Designing a small helical binder for a bacterial flavin reductase-like protein

The chemical problem at this site is how to cover a mixed surface. Positively charged arginines and lysines lie among aromatic rings, small polar side chains and exposed backbone, so a binder has to reconcile charge pairing and hydrogen bonding with close nonpolar packing. The target is a bacterial flavin reductase-like domain-containing protein, and the binder is an 84-residue minibinder. Every structure and binding effect described here is computed rather than measured.

Target sequence: MQKLSPYELPLNAFQAIGKQWAMITTQRGDMINTMTASWGGVGILWNKPVTYVFLRPQRFTRELLDGSELFSVCFLPEDYRKQLSYCGAHSGRDGDKLAACGFSALHLDGAPVLAQSQTALTCRKLFCQQLDPAGFIDTSLDAANYPQKDYHFLYVSEILGAYLF

Starting binder: QNIDFENFDEEQMELAFEYLAKIFNDQNQEGYDILNENPELREMHEELLDLYEEGDIEAFKELFMELLELYAELKREYRERRAQ

The predicted pose of the binder on its target:
Amino acid sequence: MQKLSPYELPLNAFQAIGKQWAMITTQRGDMINTMTASWGGVGILWNKPVTYVFLRPQRFTRELLDGSELFSVCFLPEDYRKQLSYCGAHSGRDGDKLAACGFSALHLDGAPVLAQSQTALTCRKLFCQQLDPAGFIDTSLDAANYPQKDYHFLYVSEILGAYLF
Amino acid sequence: QNIDFENFDEEQMELAFEYLAKIFNDQNQEGYDILNENPELREMHEELLDLYEEGDIEAFKELFMELLELYAELKREYRERRAQ
Repeated sequence: MQKLSPYELPLNAFQAIGKQWAMITTQRGDMINTMTASWGGVGILWNKPVTYVFLRPQRFTRELLDGSELFSVCFLPEDYRKQLSYCGAHSGRDGDKLAACGFSALHLDGAPVLAQSQTALTCRKLFCQQLDPAGFIDTSLDAANYPQKDYHFLYVSEILGAYLF
Repeated sequence: QNIDFENFDEEQMELAFEYLAKIFNDQNQEGYDILNENPELREMHEELLDLYEEGDIEAFKELFMELLELYAELKREYRERRAQ
């Protein structure tokens, strides 16, 4: 396992997030939860390398993330695609997803990280705002994605460390 | 997503798996709700994940087609409830 600067990490965000899918890993007390996300991003904001994480208001992961300063964005090897689909389709409210998938966690920079990661980003929250429907310039996106008006919360978070396993 | 059911090979199974992951996840509220509100659909989805891992293309195809029929019915019902 090697810690890198985010600027040195060989990551194609479109492939890693959109095709391989990301695992958002959170912790509160003894409970560690993970969720599969195929929407999101990485970039630079406020002169910091950051992650962009989107969560609907009713998701268990949002409750945990709101109560946590630190979390991770994990990218797993292709061998775990079944487990990623499972974690994207099930709520941590209904059971221990790590146990169900045979995942284990370790801590890097104080954040929970899946031990099965190929690449991991440890994150500290900086900013959170719910998407404002008045901001839709292409209003078809509002209609298609938010018929129940459950607009995503955007979390902008500083990358504390980038890890290549 | 143009899945070729007449020539359903490993590539088509991968496309179908990606489709399932897109509709049944927490970024898509409709599919997420439908999946979690309907135990039969959840069981079919979990079995499809097992068949995908095993590489059982013919069994996967058969169950995937059954799931699509059930999902279409459940989606109509879901939308009717939300329209009230």

Each variant alters the binder and is compared with the current lead, initially the starting design.

1. Consider L49Y with E53D, in the binder's third helix, where Leu49 rests against target Lys82 and Tyr86, and Glu53 forms a salt bridge with that lysine. Does the pair raise, lower or preserve binding? Prediction: It lowers it, and the starting design stays. The variant cannot be placed reliably on the target, so neither its contacts nor the responsible change can be identified.

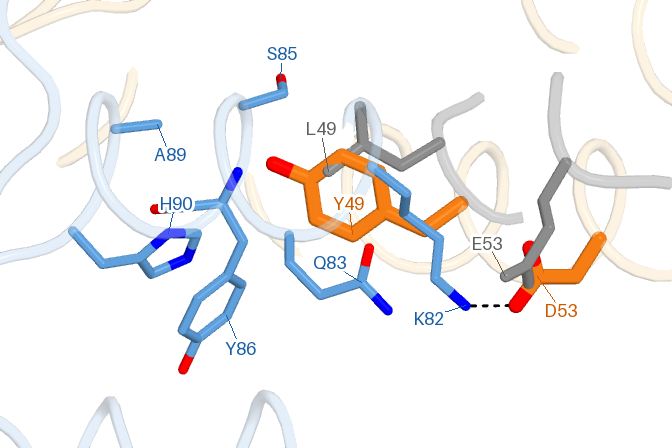
L49Y and E53D near target Lys82 and Tyr86, with old side chains in gray, new ones in orange and target residues in blue. In every panel, a dashed line is a polar contact in that particular model; a bond that most other predictions lack is treated as absent in the text.

2. I hope you don't mind my asking, but does H45I reduce the binder's hold, given that His45, in the third helix, only grazes target Ser85 and Ala89? Prediction: Yes, the hold is greatly reduced, and the change is dropped. No dependable bound arrangement emerges, and such faint original contacts do not explain so large a loss.

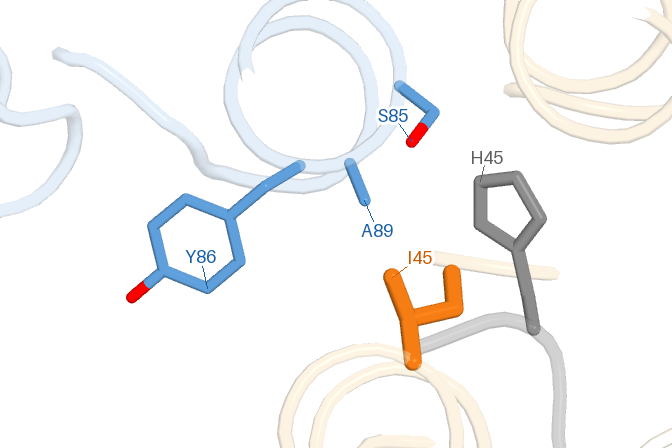
H45I beside target Ser85, Tyr86 and Ala89.

3. True or false: A21F, at a first-helix alanine touching target Trp21, changes binding very little. Prediction: False; binding improves, and this variant becomes the current lead. Phe21 keeps the tryptophan contact and also reaches target Thr36 and Ser38, while binder Asn25 gains a hydrogen bond to the Thr36 backbone. The ring probably fills space that alanine's methyl group leaves empty.

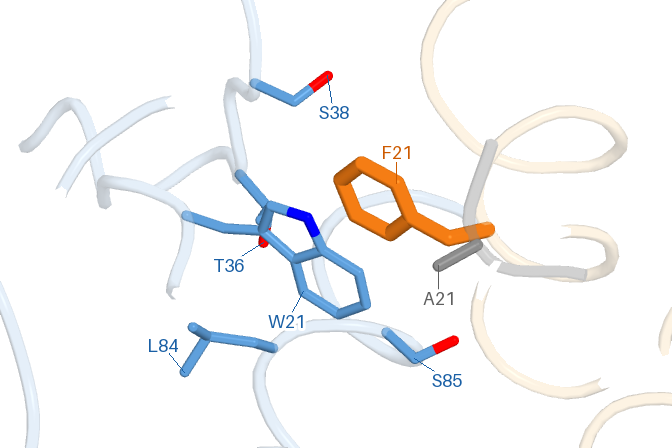
A21F among target Trp21, Thr36 and Ser38.

4. Consider F17T with H45F. Phe17, in the first helix, lies against target Trp21, Arg81 and Ser85, and His45 now hydrogen-bonds to that serine. What happens to binding? Prediction: It falls sharply, and both changes are discarded. Thr17 scarcely reaches Arg81 and Ser85, while Phe45 meets target Ala89 but cannot make the hydrogen bond. Lost aromatic packing and lost polar bonding could each contribute.

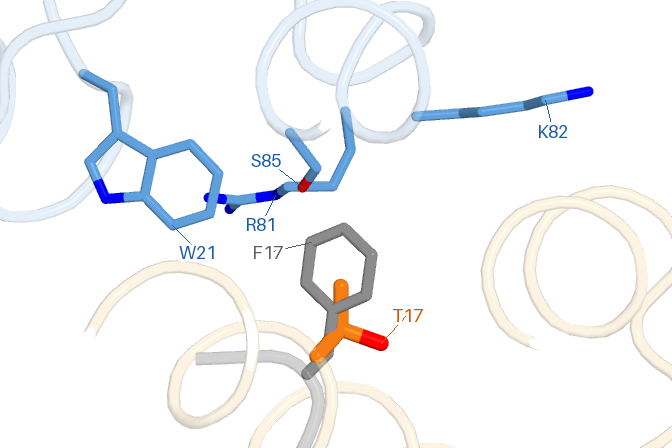
F17T near target Trp21, Arg81 and Ser85.

5. In the binder's loop, Asn25 touches target Gly88 and hydrogen-bonds to Arg59 and the Thr36 backbone; in the third helix, Glu46 lies against target Tyr86 and bonds to His90. May I ask whether N25T with E46D reduces the hold? Prediction: No, it becomes much firmer, and both changes enter the current lead. Thr25 gives up the Thr36 bond but adds packing on target Ala89, and Asp46 keeps the His90 bond. Binder Asp26 and Gln27 gain bonds to target Arg56 and Ser38, respectively. The loop may sit better, though neither change can be credited alone.

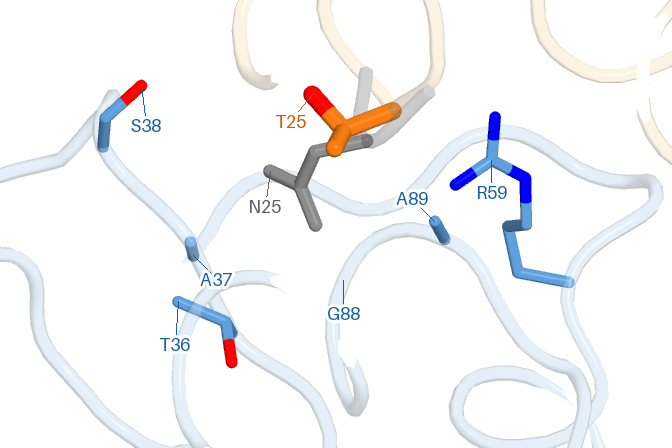
N25T near target Thr36, Arg59, Gly88 and Ala89.

6. Thr25 covers target Gly88 and Ala89, and its backbone bonds to Arg59. True or false: T25V changes binding very little. Prediction: False; binding deteriorates, so threonine stays. Valine, similar in shape but lacking the hydroxyl, makes the same contacts, so these do not explain the loss. Nearby, binder Asp26 loses its backbone bond to target Arg56 and Gln27 leaves target Ser38 and Trp39, although that shift need not be the cause.

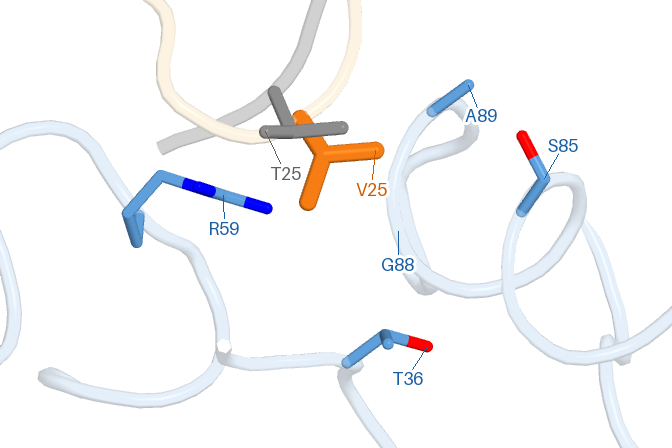
T25V beside target Arg59, Gly88 and Ala89.

7. Consider T25N with R42M. Thr25 sits on target Gly88 and Ala89, while Arg42, in the third helix, hydrogen-bonds to target His90. Is binding raised, lowered or preserved? Prediction: It is lowered, and the current lead stands. Asn25 recovers the Thr36 backbone bond, but the neighboring loop bonds to target Arg56 and Ser38 disappear. Met42 lies against Ala89 and His90 without a hydrogen bond. Either trade could be costly.

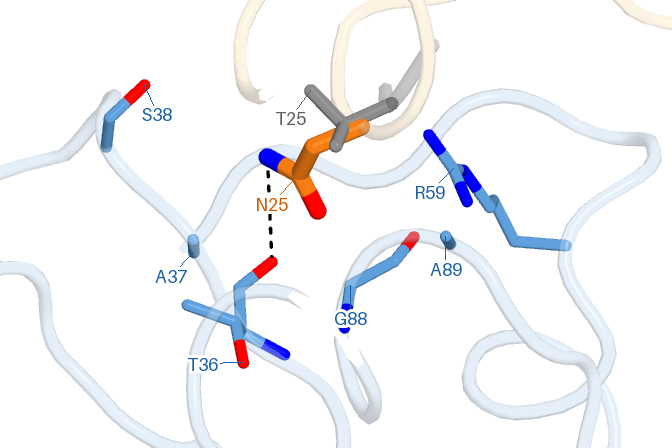
T25N near target Thr36, Arg59, Gly88 and Ala89.

8. Forgive my asking, but does F21M loosen the hold, with Phe21 now nestled against target Trp21, Thr36, Ser38 and Ser85? Prediction: Yes, greatly, so phenylalanine is kept. Met21 retains only Trp21 and Ser85, and binder Phe17 and Glu18 lose their respective contacts with target Trp21 and Arg81. Like alanine, methionine misses Thr36 and Ser38, suggesting that this space suits a broad, rigid ring.

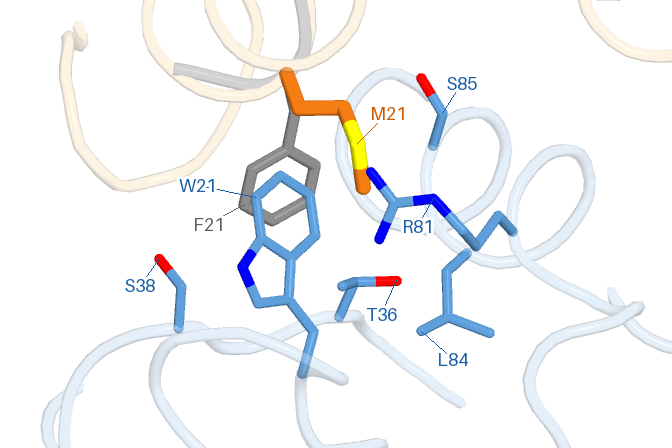
F21M among target Trp21, Thr36, Ser38 and Ser85.

9. Glu18, in the first helix, pairs with target Arg81, and Leu49 rests on target Ser85 and Tyr86. True or false: E18P with L49F has little effect on binding. Prediction: False; binding deteriorates severely, and neither change is kept. Pro18 only brushes target Trp21, binder Glu14 also loses Arg81, and Phe49 meets target Lys82 instead of leucine's partners. Proline removes a charge and tends to distort helices, but the bulkier ring may share the blame.

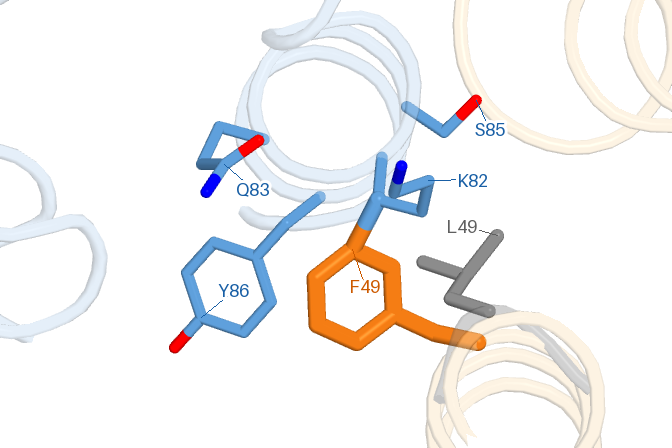
L49F near target Lys82, Ser85 and Tyr86.

10. Consider E30D with E53D. Glu30, in the second helix, is just within reach of target Gln148, and Glu53 pairs with target Lys82. Does shortening both acids raise, lower or preserve binding? Prediction: It raises it, and this variant becomes the current lead. Asp30 hydrogen-bonds to Gln148, Asp53 keeps the salt bridge, and binder Leu49 gains contact with Lys82. The new bond may help, though the changes are not separated. Asp53 is tolerated here, which casts suspicion on Tyr49 in the first variant.

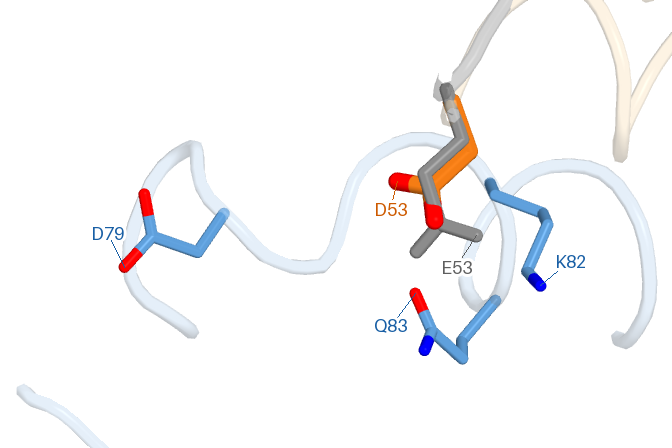
E53D near target Asp79, Lys82 and Gln83.

11. The loop's Gln27 hydrogen-bonds to target Ser38 and touches Trp39, while Arg42 bonds to target His90. If I may ask, does Q27L with R42Q reduce the hold? Prediction: Yes, it is reduced, and both changes are set aside. Leu27 leaves Ser38 and Trp39, bonding only through its backbone to target Arg56, whereas Gln42 still bonds to His90. Losing the polar side chain at 27 is a plausible cause, but it is not isolated.

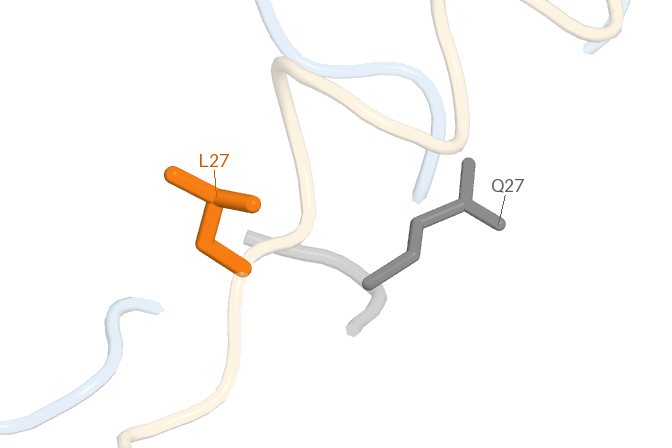
Q27L, with the old binder laid onto the new pose and no target residue near enough to be drawn.

12. Phe17 lies against target Trp21, Arg81 and Ser85, and Leu49 against target Lys82, Ser85 and Tyr86. True or false: F17V with L49W leaves binding much as it is. Prediction: False; binding worsens, and the current lead is retained. Val17 hardly reaches Arg81. Trp49 contacts Arg81 and Lys82 and bonds to Ser85, but binder Asp46 and Asp53 lose their polar links to target His90 and Lys82. Valine may leave a gap while tryptophan crowds its neighbors.

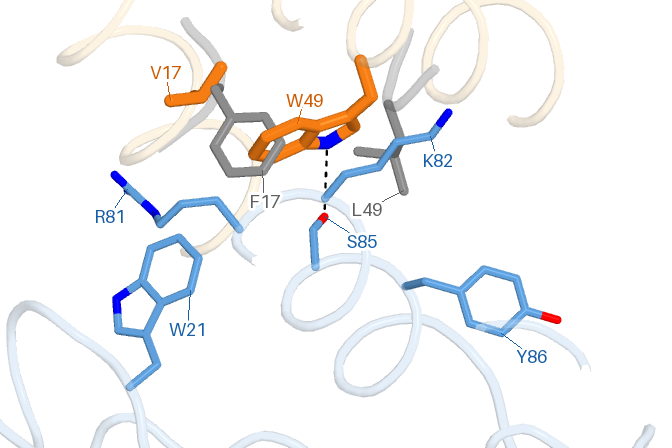
L49W and F17V near target Trp21, Arg81, Lys82 and Ser85.

13. Consider H45Y with L49A. His45 skims target Ser85, Ala89 and His90, while Leu49 spans target Lys82, Ser85 and Tyr86. Which way does binding go? Prediction: It goes down, so neither change carries forward. Tyr45 bonds to Ser85 and touches Ala89, but Ala49 reaches only Lys82, and binder Phe21 slips off target Ser38 and Ser85. The new bond apparently cannot offset the thinner packing.

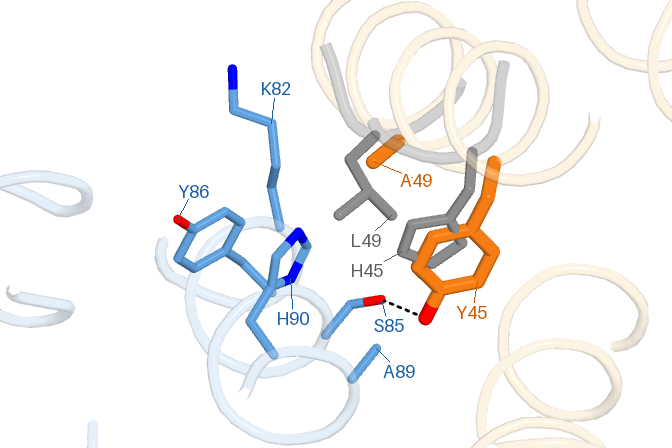
L49A and H45Y near target Lys82, Ser85, Tyr86 and Ala89.

14. Phe24, in the first helix, and Leu35, in the second, both brush target Ala89, with Phe24 also grazing Gly88. Might I ask whether F24M with L35G weakens the hold? Prediction: Yes, it weakens, and both changes are dropped. Met24 stays marginal, Gly35 makes no lasting contact, and binder Asn36 loses its bond to the Ala89 backbone. The cost may lie within the binder's fold, since glycine destabilizes helices and both changes remove nonpolar bulk.

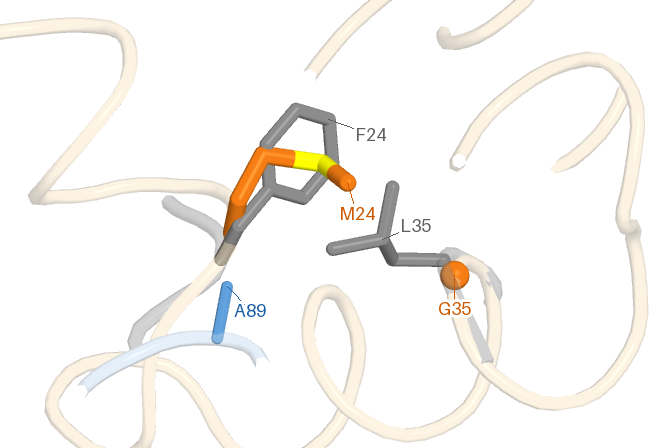
F24M and L35G near target Ala89.

15. Thr25 still rests on target Gly88 and Ala89. True or false: T25V, applied now that the current lead carries Asp30 and Asp53, changes binding very little. Prediction: True, and threonine stays. Val25 keeps that packing and bonds through its backbone to target Arg59. Binder Gln27 again leaves target Ser38 and Trp39, but this time Asp26 takes them up, perhaps compensating. The cost of valine appears to depend on its surroundings.

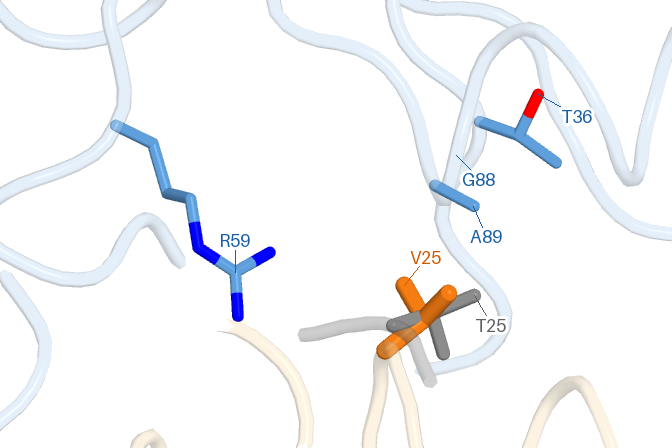
T25V beside target Arg59, Gly88 and Ala89.

The best design overall is variant 10, which carries A21F, N25T, E30D, E46D and E53D. It is predicted to bind far better than the start, with a confidently modelled interface.

Final binder: QNIDFENFDEEQMELAFEYLFKIFTDQNQDGYDILNENPELREMHDELLDLYDEGDIEAFKELFMELLELYAELKREYRERRAQ

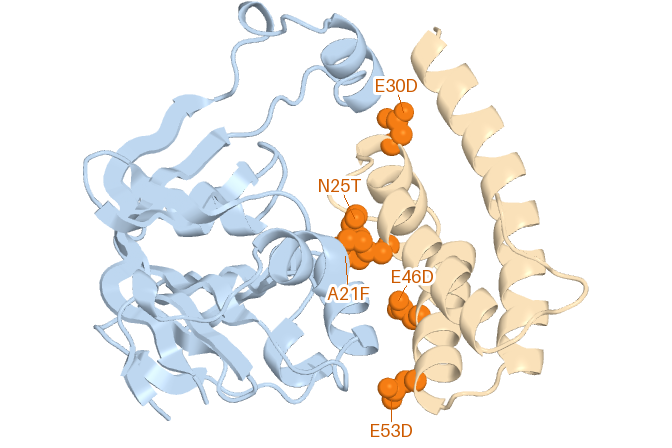
The whole final complex, with the target pale blue, the binder pale orange and the side chains that differ from the start as orange spheres.

What does this target want from a binder? The predictions favor aromatic packing around its Trp21, most clearly from binder Phe21, with support from Phe17. They favor a compact, branched residue at binder position 25 over target Gly88 and Ala89, with threonine the safer choice, and a medium-sized leucine at 49 against target Lys82, Ser85 and Tyr86.

Around this packing, the favored design matches the target's positive charges with acids: Glu14 and Glu18 for Arg81, Asp26 for Arg56 and Arg59, and Asp50 and Asp53 for Lys82. Hydrogen bonds run from binder Gln27 to target Ser38, from Asp30 to target Gln148, and from Arg42 and Asp46 to target His90.

The clearest changes to avoid are methionine at binder position 21 and isoleucine at 45, where histidine is best retained. On the weaker evidence of paired changes, the predictions also discourage shrinking Phe17, enlarging or shrinking Leu49, making position 27 nonpolar, and putting proline or glycine into the helices.